# Side-chain preferences of an antibody Fv against a phosphoribosylaminoimidazole carboxylase subunit

## The target and its binding site

The target was a bacterial sequence annotated as the ATPase subunit of phosphoribosylaminoimidazole carboxylase, possibly a single domain of that protein. Its binding site consisted mostly of loops, in which prolines and aromatic residues lay among many acidic side chains.

Target sequence: MADITVKNLFDGIPESLAEEKIDGLLETSAFRVERIVSRGQASPPGYWYDQEEQEWVLLLSGSAGLKFFGQDALTILKPGDSLLIPAHARHRVEWTDPAQDTVWLAFFFSG

Starting Fv: VH: QLQLQESGPGLVKPSETLTLTCTVSGGSISTKDVNWVWIRQPPGKGLEWIGHIYNLESTEYNPSLKSRVTVSVDTSKNQFSLKLNSVAATDTALYYCARIDHEETGQAFDIWGQGTLVTVSS VL: QSALTQPASVSGSPGQSITISCTGTSSDIKNGDNVSWYQQHPGKAPELMIYKVSERPSGVSDRFSGSKSGNTASLTISGLQAEDEADYYCSSQDKNYGHVFGGGTKLTVL

Residues are numbered sequentially along each chain, not by an antibody convention. All complexes were modelled, and the binding outcomes drawn from them are predictions rather than measurements.

In the starting complex, both chains met the target loop running from P44 to E53. VH covered target P45, G46 and W48 and reached F69, D72 and R90, while VL engaged target P44, Y47, Y49 and D50, along with E20, E27 and H88. Each design was made from and compared with the template, meaning the best design up to that point.

## Around the proline and aromatic segment

The first design changed N to Y at position 35 of VH, which greatly reduced predicted binding. In CDR-H1, the asparagine had only grazed target G46. The mutant could not be placed with confidence, so its contacts are unknown, although an aromatic ring may have been too large so near the target backbone.

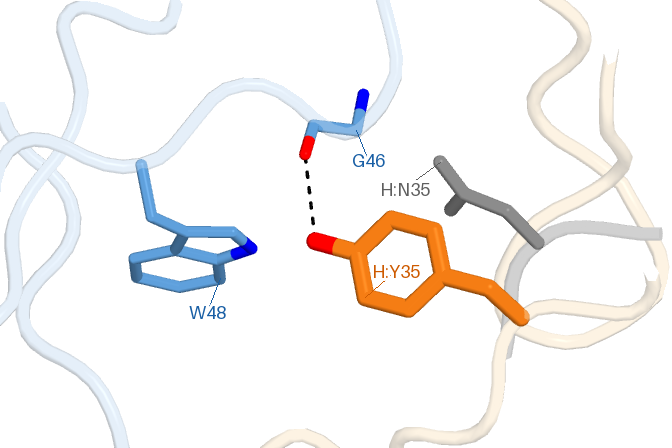
VH N to Y at position 35 beside target G46 and W48, with the old side chain in gray, the new one in orange and target residues in blue. In every panel, a dashed line is a polar contact in that particular model; the text follows the consensus of the predictions, so the two can differ.

Mutating K to V at position 95 of VL was expected to leave affinity intact. This CDR-L3 lysine formed a salt bridge with target E20 and a hydrogen bond with Y49, and lay against P44 and Y47. Valine kept only the packing, suggesting that nonpolar contact was sufficient here. The template retained lysine.

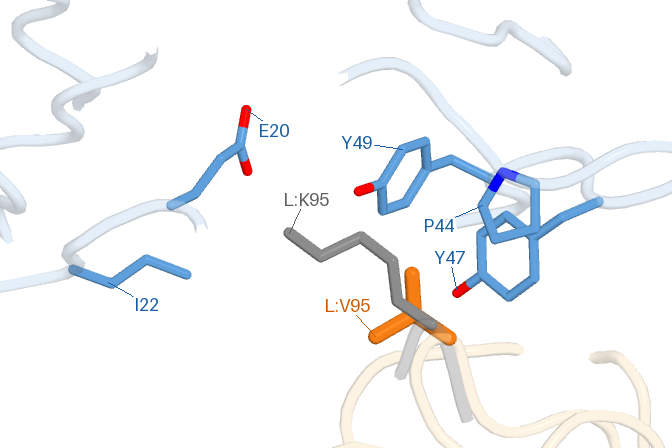
VL K to V at position 95, with target E20, I22, P44, Y47 and Y49.

Together, Y to M at position 54 and E to R at position 103, both in VH, greatly weakened the modelled association. Y54 of CDR-H2 had covered target P45 and G46 and hydrogen-bonded to W48, while E103 of CDR-H3 had rested on target F69. No reliable arrangement emerged for the mutant. Losing the aromatic ring, reversing the charge or both could have been responsible.

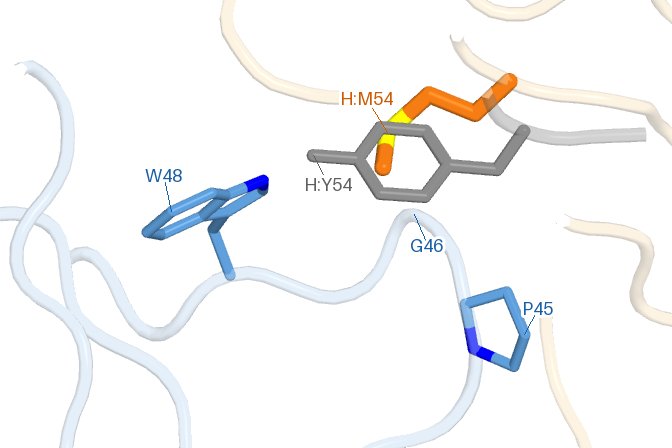
VH Y to M at position 54, with target P45, G46 and W48.

## Heavy-chain contacts and the CDR-L1 edge

A design combining E to Q at position 60 of VH with N to R at position 31 of VL was predicted to be a stronger binder than the template. In CDR-H2, glutamine removed a negative charge and kept contact with target P44, though not P45. In CDR-L1, the asparagine had only skimmed target R32 and D50 through E53, whereas arginine formed a salt bridge with target E34, despite approaching the like-charged R32. Both mutations made the Fv more positive, which may have suited the acidic site, but neither could be credited alone. Both were carried forward.

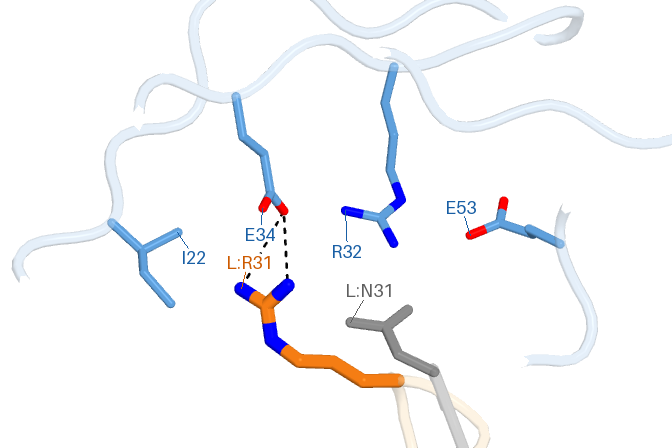
VL N to R at position 31, with target I22, R32, E34 and E53.

The effect of N to E at position 35 of VH was to improve predicted binding. Like asparagine, glutamate made only marginal contact with target G46, although VH Q60 now packed against target P45. The longer side chain may have adjusted how VH sat on the loop, but the local contacts did not explain the gain. E35 entered the template.

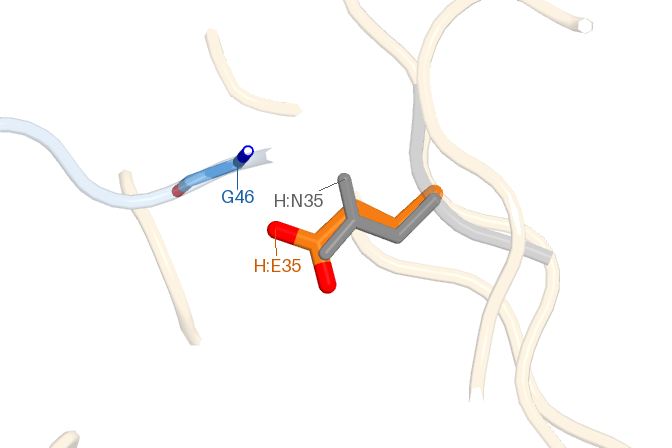
VH N to E at position 35, with target G46.

Changing T to W at position 59 of VH was expected to make little difference to affinity. Both residues merely brushed target P45, so the large ring apparently found neither a partner nor an obstacle at this CDR-H2 position. Threonine was kept.

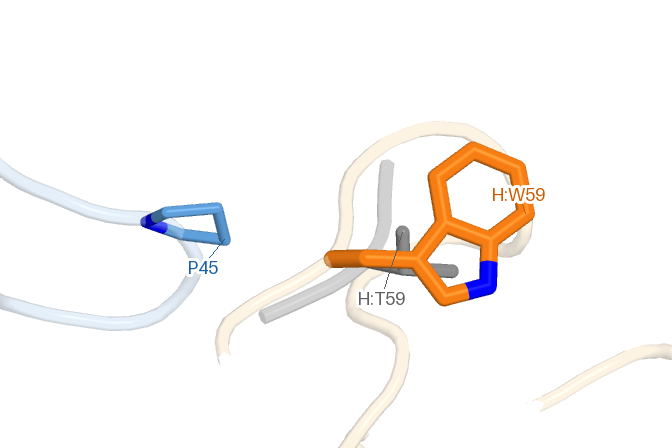
VH T to W at position 59, with target P45.

Relative to the template, H to D at position 102 of VH together with R to Y at position 31 of VL weakened the predicted association. In CDR-H3, histidine had packed against target G46, W48 and F69. Aspartate kept the F69 contact and a backbone hydrogen bond to target R90, but traded the other packing for a hydrogen bond to W48. The VL tyrosine lay against target R32 and E53, giving up arginine's contact with I22 and salt bridge with E34. Gains elsewhere, including a salt bridge from VL K68 to target E52, did not compensate. Lost packing or a more negative Fv may have been the cause.

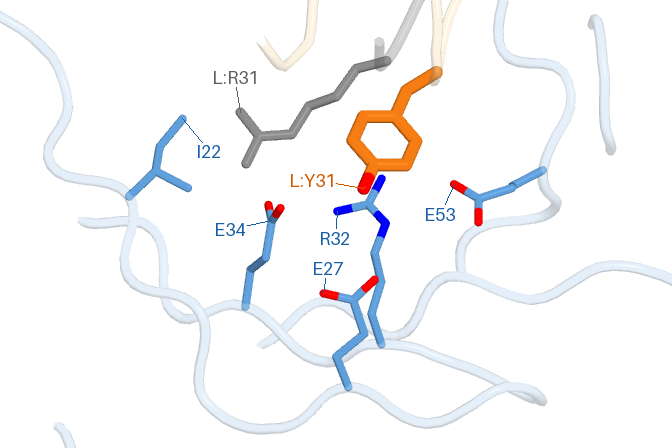
VL R to Y at position 31, with target I22, E27, R32, E34 and E53.

## Charged residues around the site

The design with D to E at position 28 of VL was computed to be neither stronger nor weaker than the template. Neither acid held a lasting contact with the target from this part of CDR-L1. Nearby, VL R31 gained packing against target R32 and VL D33 a hydrogen bond to target H88, while VL N96 lost packing against target E19. The mutation was not retained.

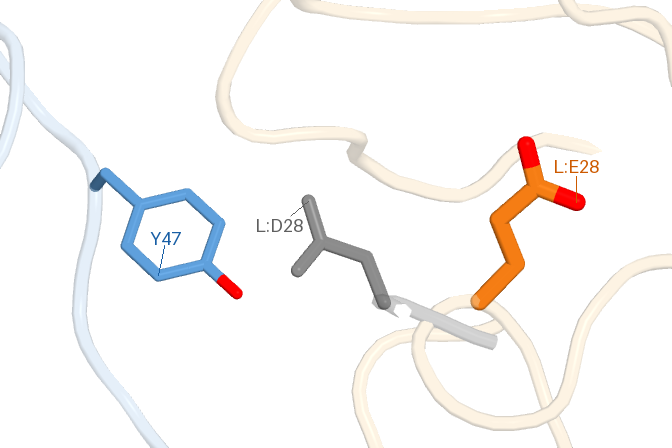
VL D to E at position 28, with target Y47.

Shortening E to D at position 103 of VH did essentially nothing to predicted binding. In this template the glutamate only grazed target F69 and R90, whereas aspartate settled against F69. The charge was conserved, and the closer contact gave no evident advantage, so glutamate remained.

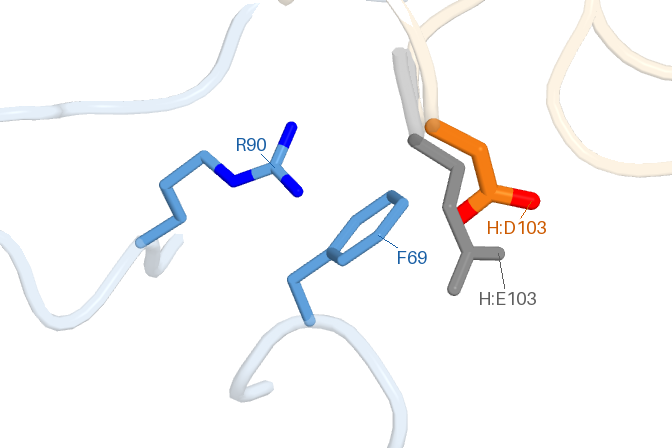
VH E to D at position 103, with target F69 and R90.

The mutation K to H at position 95 of VL was expected to preserve affinity. Histidine kept the packing against target Y47 and the hydrogen bond to Y49, added contact with P44 and lost the salt bridge to E20. As with valine, that bridge appeared dispensable when packing was maintained. The template was unchanged.

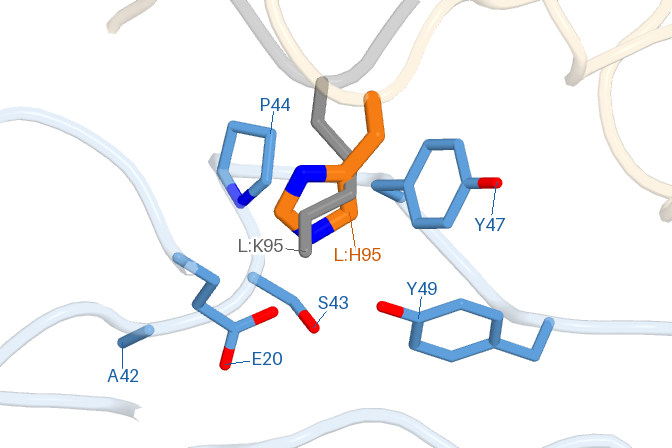
VL K to H at position 95, with target E20, A42, S43, P44, Y47 and Y49.

Changing R to S at position 31 of VL did not appreciably alter the modelled association. Serine barely reached target Q51 and lost the contacts with I22 and E34, but it also avoided the like charge of target R32. Arginine's attraction and repulsion may have roughly cancelled, raising the possibility that VH Q60 mattered more in their joint gain. Arginine stayed in the template.

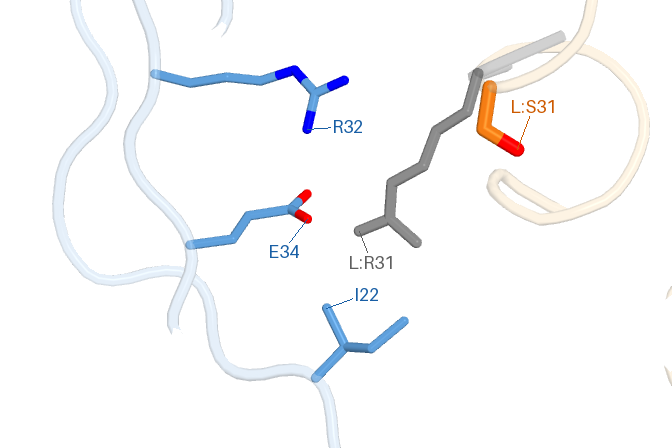
VL R to S at position 31, with target I22, R32 and E34.

## CDR-H2 against target P45

A design carrying S to T at position 58 and G to D at position 106, both in VH, was predicted to bind about as well as the template. Threonine rested on target P45 as serine had. In CDR-H3, where glycine had scarcely met target R90, aspartate packed against it and formed a salt bridge, but also approached target D50. Elsewhere, VL K68 gained a salt bridge to target E52, and VL N34 lost a hydrogen bond to the backbone of target W48. These effects may have offset one another, and neither mutation was kept.

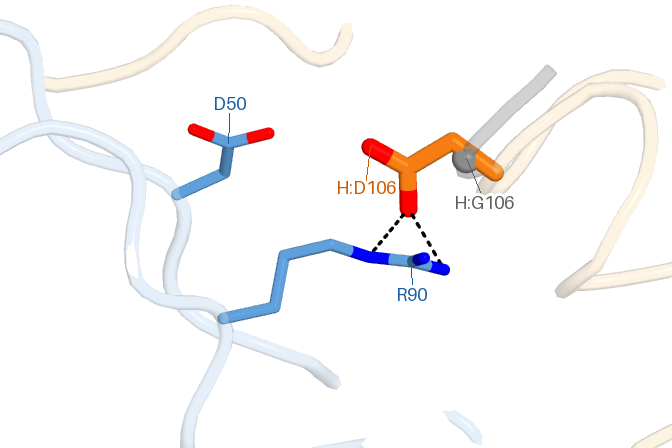
VH G to D at position 106, with target D50 and R90.

On its own, S to I at position 58 of VH reduced predicted binding. Isoleucine still lay against target P45, but hydrogen bonds were lost from VL K95 to target Y49 and from VL N96 to target E19. Because these losses fell on the other chain, the bulkier residue may have shifted the target across the combining site.

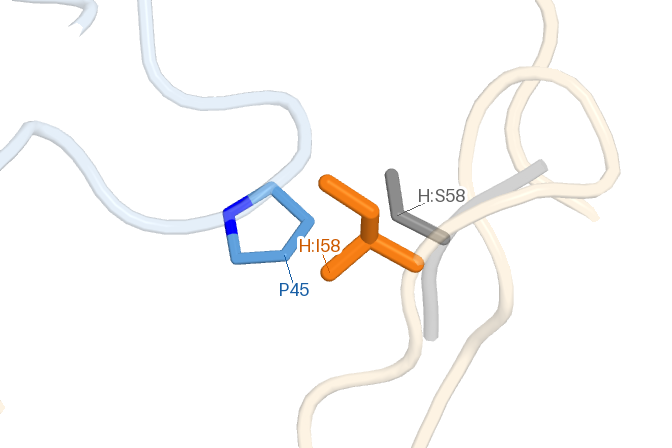
VH S to I at position 58, with target P45.

Pairing S to Y at position 58 of VH with R to D at position 31 of VL was expected to lower affinity sharply. Tyrosine maintained contact with target P45, while aspartate lost target I22 and E34 and only skirted Y47, Y49, D50 and Q51. VL also lost its salt bridge to target E20 and packing against H88 and E19. Bulk beside the proline and an added acid near an acidic loop were both plausible causes, but their effects could not be separated.

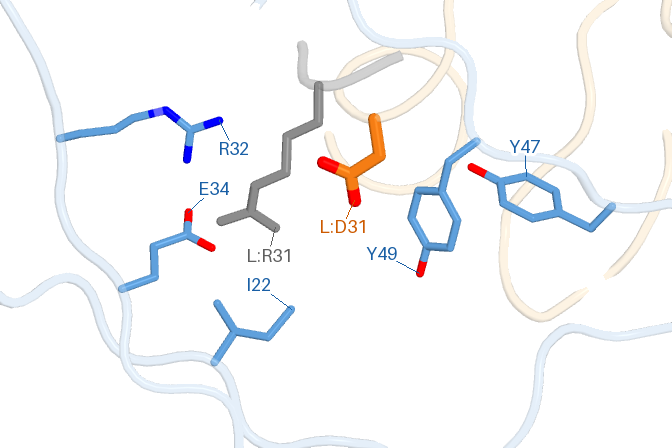
VL R to D at position 31, with target I22, R32, E34, Y47 and Y49.

## Along the target loop from G46 to E53

The design with D to N at position 33 of VL was the stronger binder in the predictions. This CDR-L1 aspartate had shared a backbone hydrogen bond with target D50 and packed against H88, which held its charge close to target D50 and E52. Asparagine preserved both interactions and added packing and a further hydrogen bond with D50. Nearby, VL R31 gained a backbone hydrogen bond to target E52. A neutral amide of similar size probably relieved repulsion while supplying a hydrogen-bond donor. N33 was carried forward.

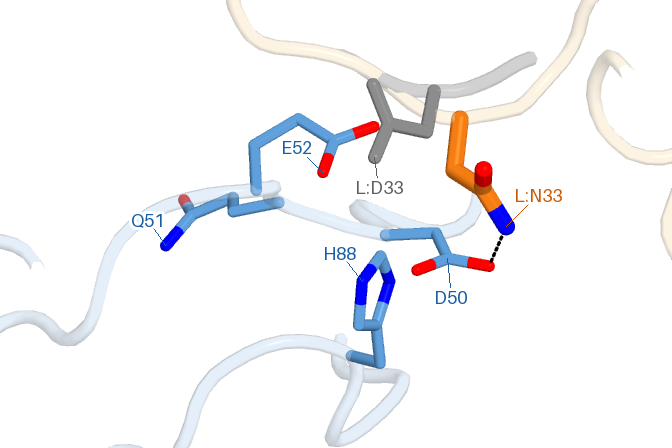
VL D to N at position 33, with target D50, Q51, E52 and H88.

Reverting E to N at position 35 of VH greatly reduced computed binding. In this template glutamate packed against target G46, which asparagine hardly reached. VH Q60 lost target P45, and VL R31 lost its packing against target R32 and its backbone bond to E52. New hydrogen bonds from VL N33 and N34 did not make up the difference. Glutamate therefore seemed to support the seating of both chains, and it was retained.

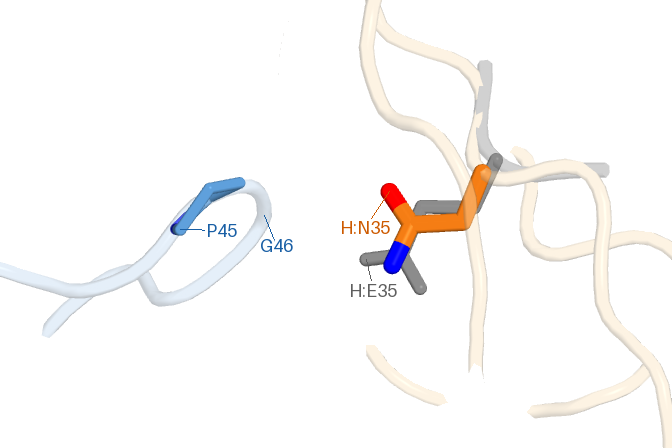
VH E to N at position 35, with target P45 and G46.

Combining H to Q at position 102 of VH with R to H at position 31 of VL was expected to leave affinity much as it was. Glutamine replaced packing against target G46 and W48 with hydrogen bonds, while keeping the contacts with F69 and R90. The VL histidine retained packing against target R32 and the backbone bond to E52, and added hydrogen bonds to R32 and E53. VH Q60 lost contact with target P45. The exchange appeared roughly even, and neither mutation was adopted.

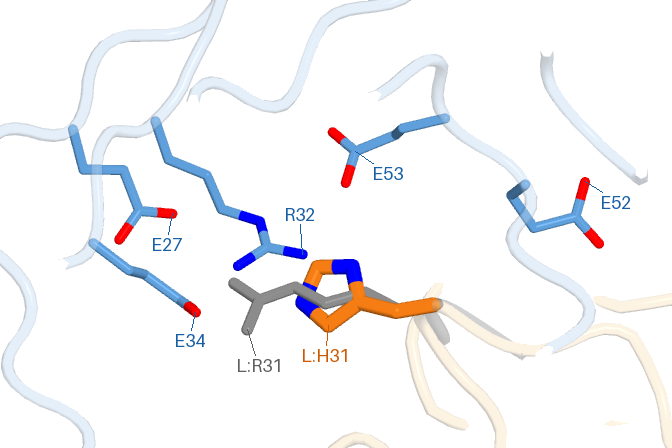
VL R to H at position 31, with target E27, R32, E34, E52 and E53.

## The interface as a whole

The best design carried N to E at position 35 and E to Q at position 60 of VH, with N to R at position 31 and D to N at position 33 of VL. It was predicted to bind far better than the starting Fv, and its interface was modelled with confidence.

Final Fv: VH: QLQLQESGPGLVKPSETLTLTCTVSGGSISTKDVEWVWIRQPPGKGLEWIGHIYNLESTQYNPSLKSRVTVSVDTSKNQFSLKLNSVAATDTALYYCARIDHEETGQAFDIWGQGTLVTVSS VL: QSALTQPASVSGSPGQSITISCTGTSSDIKRGNNVSWYQQHPGKAPELMIYKVSERPSGVSDRFSGSKSGNTASLTISGLQAEDEADYYCSSQDKNYGHVFGGGTKLTVL

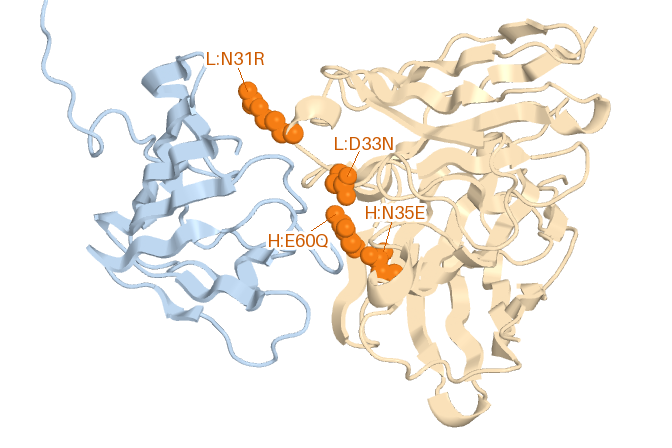
The final complex, with the target in pale blue, the binder in pale orange and side chains that differ from the start as orange spheres.

The predictions favored a binder that fitted closely around the target loop from P44 to E53. The clearest preferences were for glutamate at VH 35, against target G46, and neutral asparagine at VL 33, beside target D50 and E52. The proline end of the loop was held by VH H52, Y54, a small residue at position 58 and Q60, although H52 was never varied and neither Y54 nor Q60 was tested alone. VH 102 spanned target G46, W48, F69 and R90, with histidine or, in a paired mutation, glutamine.

Other positions were more permissive. VL 95 accepted lysine, valine or histidine, all of which packed against target Y47, and VL 31 accepted serine in place of arginine, so the salt bridges at both positions appeared optional. The predictions disfavored tyrosine or asparagine at VH 35, isoleucine at VH 58 and aspartate at VL 33. Paired mutations also cautioned, less conclusively, against methionine at VH 54, tyrosine at VH 58, aspartate at VH 102, arginine at VH 103, and aspartate or tyrosine at VL 31. Overall, the models favored a close fit and relief of like-charge crowding at the acidic loop over additional bulk or additional salt bridges.